# Reshaping a nanobody against an ORF6C domain-containing protein

The starting design is a 113-residue nanobody set against a mostly helical surface of an ORF6C domain-containing protein from Bacillales. All structures and binding effects here come from computation, and none from measurement.

Target sequence: MGVEQETLHLGEQRRIQKAIAGKVYELESNPAVHPELFKKLYREIKSRFEVSTYKEVKREDLQEVIRYIEGWAPRKVS

Starting nanobody: EVQLVESGGGVVQPGGSLRLSCVASRIISLDYPMAWYRQTPGNQRDWLATITFDGTAFYADSVKGRFTVSRDNAKNTVYLQMNSLRPEDTALYYCRDLEEFYWGQGTLVTVSS

This is the structural model for those sequences.
Amino acid sequence: MGVEQETLHLGEQRRIQKAIAGKVYELESNPAVHPELFKKLYREIKSRFEVSTYKEVKREDLQEVIRYIEGWAPRKVS
Amino acid sequence: EVQLVESGGGVVQPGGSLRLSCVASRIISLDYPMAWYRQTPGNQRDWLATITFDGTAFYADSVKGRFTVSRDNAKNTVYLQMNSLRPEDTALYYCRDLEEFYWGQGTLVTVSS
């Protein structure tokens, strides 16, 4: 019996938000740059997990999303 | 379709205070990051403040100590309290959703004698 159709509960959504904020703070100490980092990270999560908002990530994928965020760095093309 | 709506702007004397509000009519979650910006004619929008999911706030040096950002989860509203206003604070003020990064129409603050 599969129950993995459920979306994230509020606590799980908050865990993702904590991971995102923590990663942004880790990557950049200048808060003027944080809005751009937030934008890129949210966009890349949505693209990687094929969702329109982080809240649509399946509960079964929660740990993979967290690991993705923890290993994330913005792409720089030179 | 649904946008952020800023309000609370007006005309105030130097040294005065105003409180701006930003309401999102379609916010499903109260824990996404929000930011405030301002713009004067002919210039780029300047970042002022960011508030994150847990209420942690960051400020540009130009407003640190005078402006305070806060949020009210029950009303899906983010606020910018502006104290000790100066003529150079005259601008159109915008809030932004840092997940989707859309702009609203803004609310005008005029600081003049």

Numbering is sequential along each chain, with no antibody scheme. The binder's CDR1 meets the target's F38, Y42 and Y54, while CDR2 covers Q17, K18, Y25 and P31. CDR3 runs along the target from P35 to K46 and reaches T53 and Y54. The binder's framework residue W47 rests on the target's P31 and A32.

## 1. P33A and L98N

The binder's P33 rests against the target's F38 and Y42, and its L98 against P35 and F38. What do P33A and L98N together do to affinity?

They sharply lower predicted affinity, leaving no reliable pose. A smaller side chain and a polar one probably cover this hydrophobic patch poorly, though their effects cannot be separated.

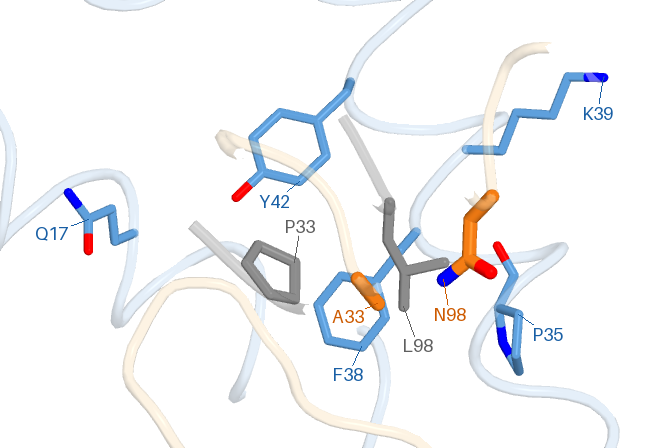
P33A and L98N near the target's P35, F38 and Y42, with old side chains gray, new ones orange and target residues blue. Throughout, dashed lines are the polar contacts of just the one model drawn; the text counts only contacts that most of the models share.

## 2. E100D

The binder's E100 forms a salt bridge with the target's K46. Is it true that E100D would leave binding unaffected?

Yes, predicted binding is essentially unchanged, and the starting design remains the current lead. The shorter acid still reaches K46, and the binder's Y32 picks up contacts with the target's T53 and Y54.

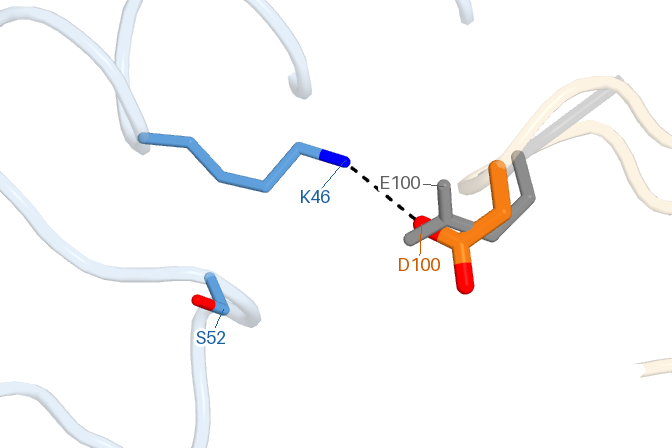
E100D beside the target's K46 and S52.

## 3. P33M

Does P33M, replacing the proline that lies against the target's F38 and Y42, improve complementarity?

No, modelled binding worsens greatly, and no dependable pose emerges. Methionine is hydrophobic too, so the site may need proline's compact shape or its restraint on the backbone.

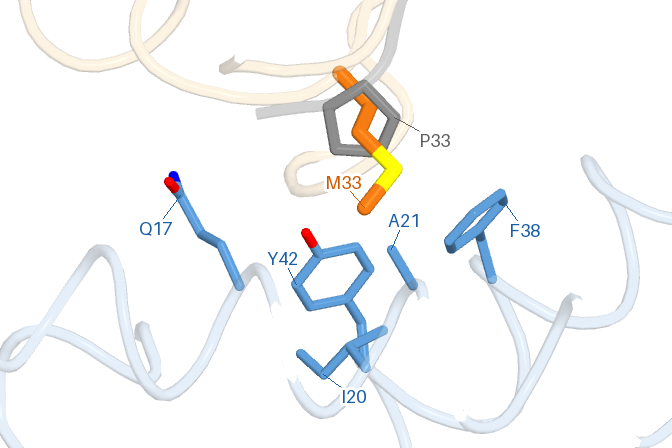
P33M among the target's Q17, F38 and Y42.

## 4. Y32A

The binder's Y32 only grazes the target's Q17 and Y42. Would Y32A be a step backward?

No, it is a predicted step forward and becomes the current lead. Alanine still brushes Q17, and the binder's D31 gains a hydrogen bond to that glutamine. Removing an underused ring may let CDR1 settle closer.

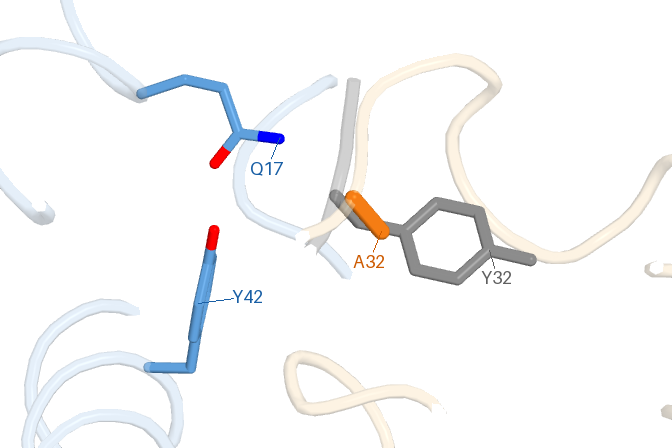
Y32A near the target's Q17 and Y42.

## 5. L98A

What does L98A, trimming the leucine that covers the target's P35 and F38, do to affinity?

It lowers computed affinity steeply. Alanine contacts the target's F38 and Y42 but leaves P35. The binder's D31 gains a hydrogen bond to the target's Y54, while E100 loses its salt bridge and F101 slips off P35. Leucine's bulk probably positions CDR3.

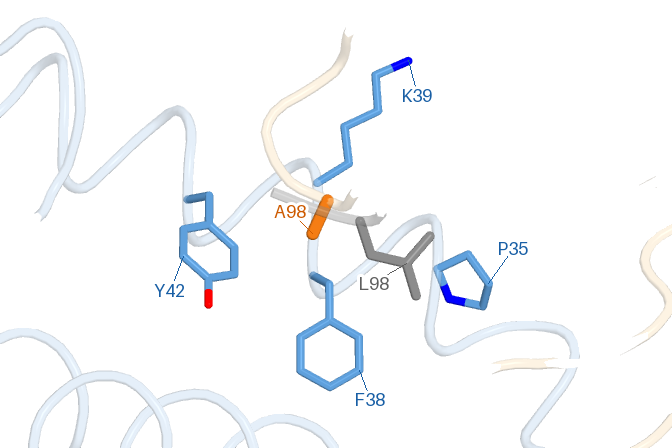
L98A with the target's P35, F38, K39 and Y42.

## 6. L98I

Is it true that L98I, swapping that leucine for its isomer over the target's P35 and F38, would leave binding unaffected?

No, predicted binding drops heavily. Isoleucine touches both residues, although the binder's F101 leaves P35 and its R96 nears the target's like-charged K39. These shifts hardly explain so large a loss; branching next to the backbone may fit poorly.

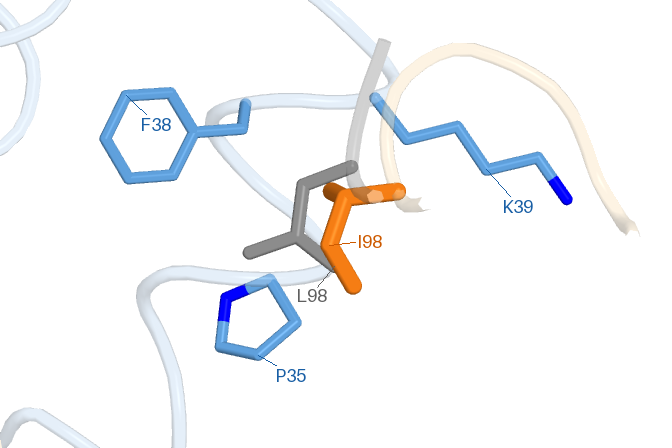
L98I beside the target's P35, F38 and K39.

## 7. F101G

The binder's F101 leans on the target's P35 and K39. Does F101G improve complementarity?

Yes, modelled binding improves, and this becomes the current lead. Glycine scarcely touches K39, and the binder's R96 again approaches that lysine, so the contacts do not explain the gain. Glycine may allow CDR3 a more comfortable turn.

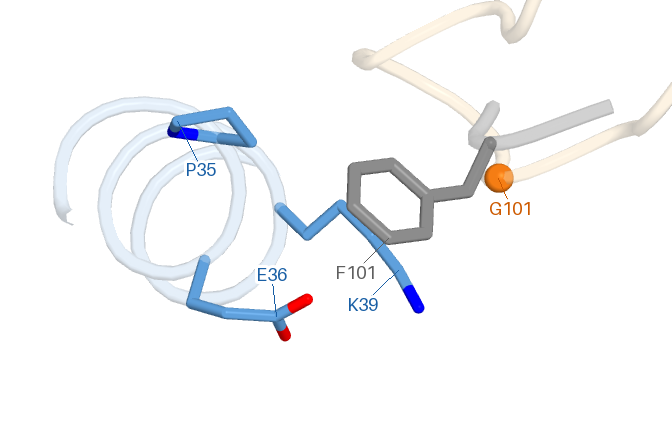
F101G near the target's P35, E36 and K39.

## 8. F58N

The binder's F58 lies across the target's Y25 and P31. Would F58N be a step backward?

No, the prediction is more like standing still, and the substitution is not kept. Asparagine holds on to P31 but gives up Y25, suggesting that the ring's contact with Y25 adds little.

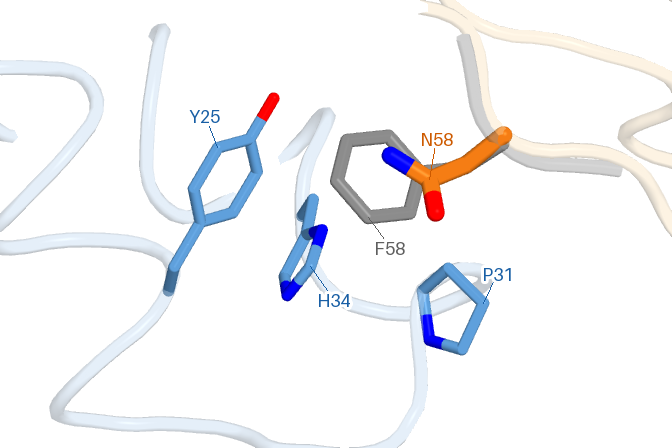
F58N with the target's Y25, P31 and H34.

## 9. P33I

What does P33I do to affinity, given that the binder's proline touches the target's F38 and Y42?

It lowers predicted affinity. Isoleucine keeps F38 but misses Y42. As with methionine, hydrophobicity alone seems unable to replace the fit of proline's ring.

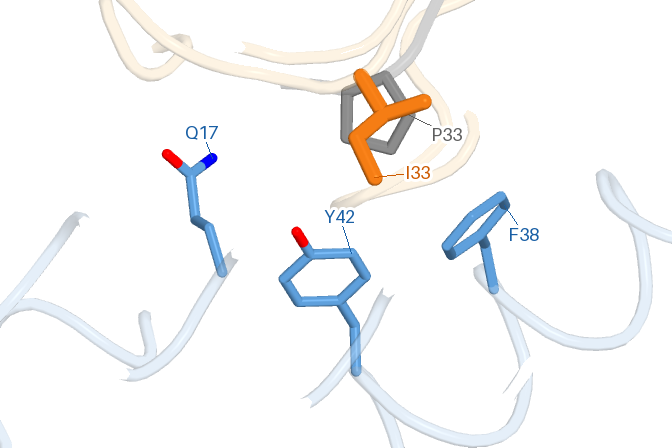
P33I beside the target's Q17, F38 and Y42.

## 10. F53D

The binder's F53 rests on the target's Q17 and K18. Is it true that F53D would leave binding unaffected?

No, computed binding drops. Aspartate only skims the target's R14 and Q17. Despite the positive charges nearby, this spot seems to prefer a broad ring lying along its long side chains.

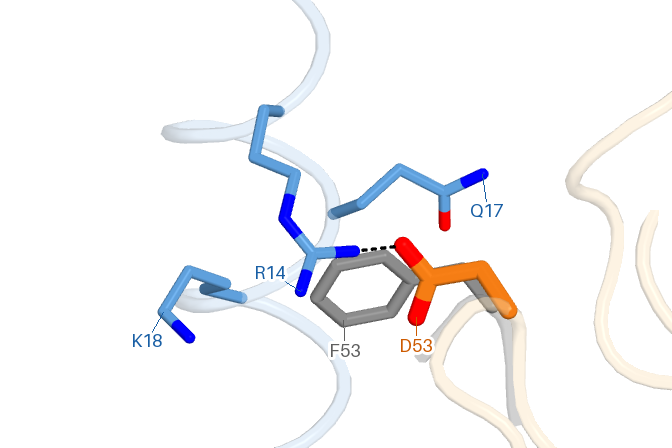
F53D facing the target's R14, Q17 and K18.

## 11. Y59H

The binder's Y59 makes glancing contact with the target's P31. Does Y59H improve complementarity?

No, predicted binding is about unchanged, and the current lead stands. Histidine finds no lasting partner on the target, consistent with a peripheral position.

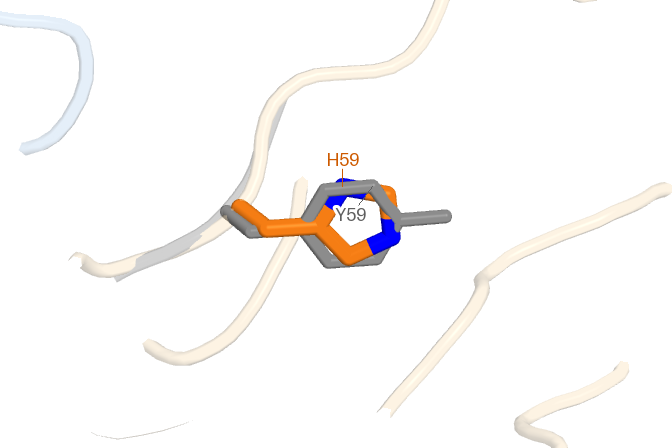
Y59H, with no target residue close enough to be drawn.

## 12. F53L

Would F53L, putting leucine where the binder's ring covers the target's Q17 and K18, be a step backward?

Yes, modelled binding worsens. Leucine keeps Q17 but loses K18, and new contacts from the binder's D31 to the target's Y54 and K55 do not compensate. With aspartate also falling short, the ring's breadth probably matters.

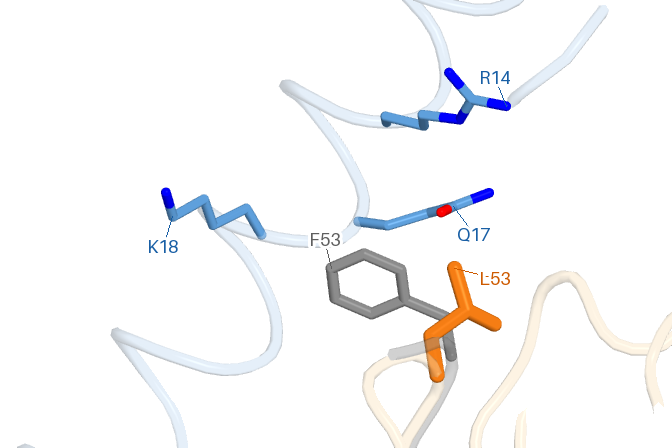
F53L facing the target's R14, Q17 and K18.

## 13. L30H and E100D

The binder's L30 has no stable target contact, while E100 pairs with the target's K46. What do L30H and E100D together do to affinity?

They raise predicted affinity, and both enter the current lead. H30 hydrogen-bonds to the target's K55, and D100 preserves the salt bridge. The earlier neutral result for E100D hints that histidine helps, but that test used a different background, and L30H is not tested alone.

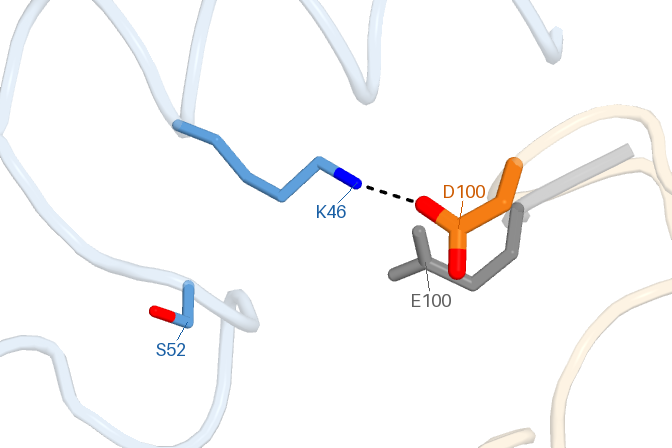
E100D with the target's K46 and S52.

## 14. F58V

Is it true that F58V, shrinking the side chain over the target's Y25 and P31, would leave binding unaffected?

Yes, computed binding holds about level, and the current lead stays. Like asparagine, valine retains only P31. The binder's W47 gains contact with the target's P35, while H30 loses its bond to K55, suggesting that this bond is not essential.

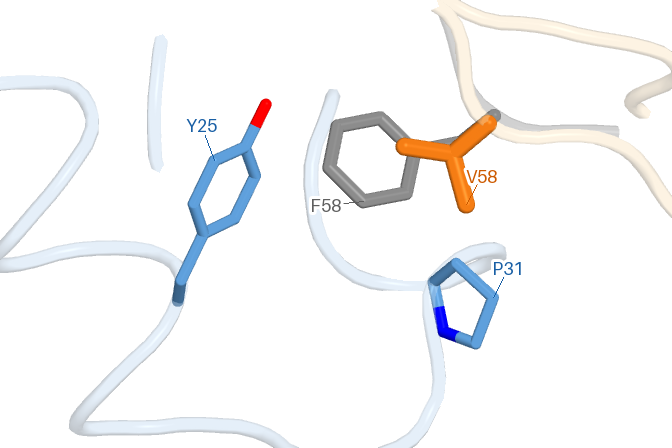
F58V beside the target's Y25 and P31.

## 15. S29D and T52I

The binder's S29 lightly touches the target's T53, Y54 and K55, and its T52 brushes Y25 and F38. Do S29D and T52I improve complementarity?

No, predicted binding barely moves, and neither is kept. D29 makes a backbone hydrogen bond with the target's K55 and I52 settles against F38, but H30 loses K55. Gains and losses may cancel.

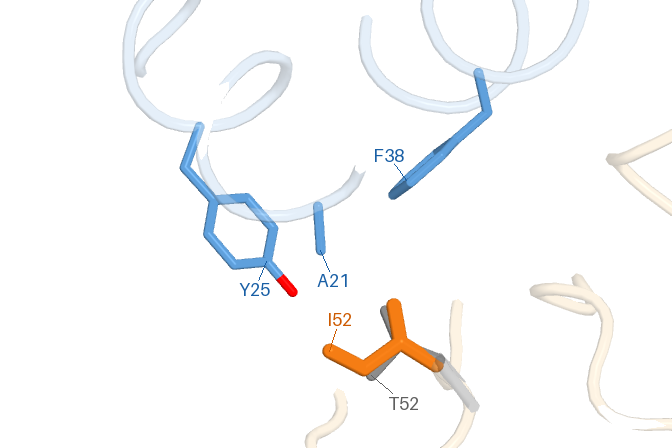
T52I near the target's A21, Y25 and F38.

## 16. S29D and F58N

The binder's S29 skirts the target's T53, Y54 and K55, while F58 covers Y25 and P31. Would S29D with F58N be a step backward?

No, modelled binding stays roughly where it was, as does the current lead. D29 hydrogen-bonds to the target's T53 and leans on K55, while N58 keeps P31. Both positions appear tolerant.

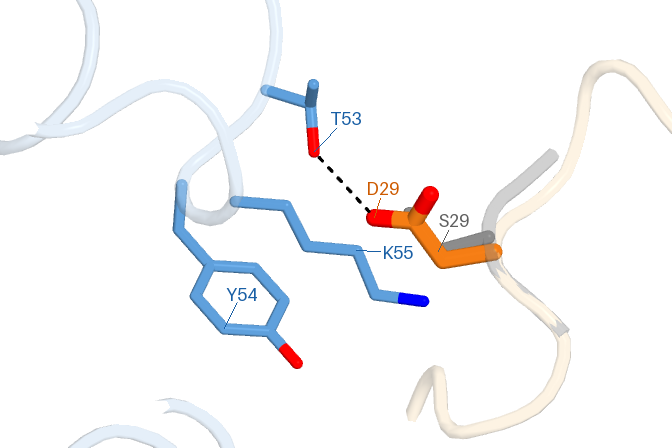
S29D with the target's T53, Y54 and K55.

## 17. D31T

The binder's D31 now nestles against the target's Q17, hydrogen-bonds to Q17 and Y54, and forms a salt bridge with K55. What does D31T do to affinity?

It lowers predicted affinity. Threonine keeps the bonds to Q17 but loses Y54 and K55. The binder's H30 and E99 also lose hydrogen bonds, although W47 and R96 gain packing. Aspartate's charged group probably ties this region together.

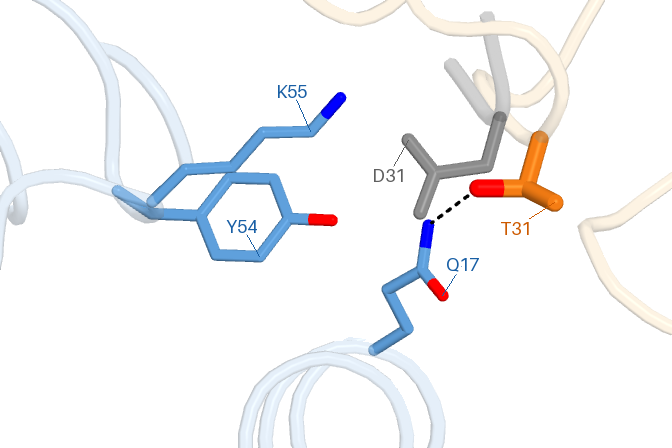
D31T among the target's Q17, Y54 and K55.

## 18. D31T and E99L

The binder's D31 links the target's Q17, Y54 and K55, while E99 lies against Y42 and Y54 and hydrogen-bonds to T53. Is it true that D31T with E99L would leave binding unaffected?

No, computed binding falls drastically, with no trustworthy pose. The loss exceeds that of D31T alone, so E99L appears to add harm, perhaps because leucine's side chain cannot hydrogen-bond.

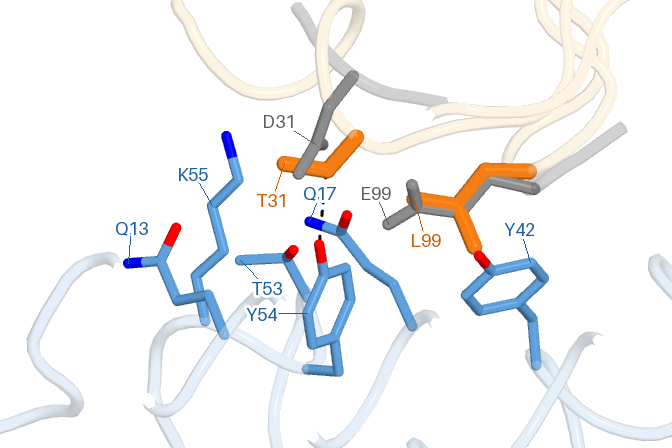
D31T and E99L near the target's Q17, Y42, T53, Y54 and K55.

## What does this target want from a binder?

The best design overall carries L30H, Y32A, E100D and F101G. It is predicted to bind far better than the start, with a confidently modelled interface.

Final nanobody: EVQLVESGGGVVQPGGSLRLSCVASRIISHDAPMAWYRQTPGNQRDWLATITFDGTAFYADSVKGRFTVSRDNAKNTVYLQMNSLRPEDTALYYCRDLEDGYWGQGTLVTVSS

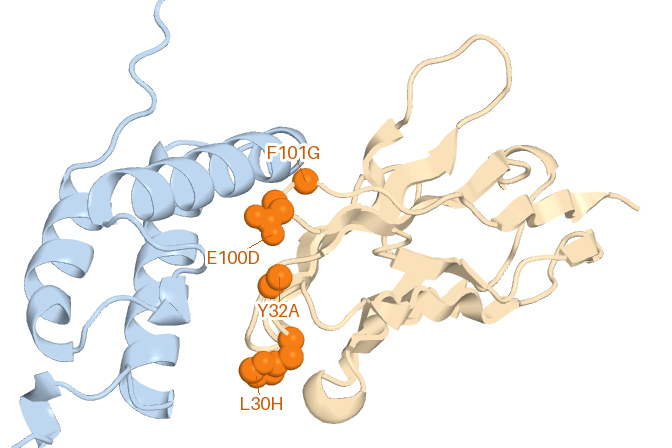
The final complex, with the target pale blue, the binder pale orange and side chains that differ from the start as orange spheres.

The predictions favor a precisely shaped hydrophobic center: binder P33 against the target's F38 and Y42, and binder L98 against P35 and F38. They also favor an aromatic ring at binder position 53, lying along the target's R14, Q17 and K18.

Around this center, they favor acids: binder D31 for the target's Q17, Y54 and K55, probably E99 for T53 and the nearby tyrosines, and either acid at 100 for K46. Small residues are preferred at binder positions 32 and 101, and histidine at 30 may help. Positions 29, 52, 58 and 59 tolerate the substitutions tried, with no predicted gain.

The predictions argue against replacing the binder's P33, L98 or F53, even with other hydrophobic residues, and against removing the charge at D31, especially together with that at E99.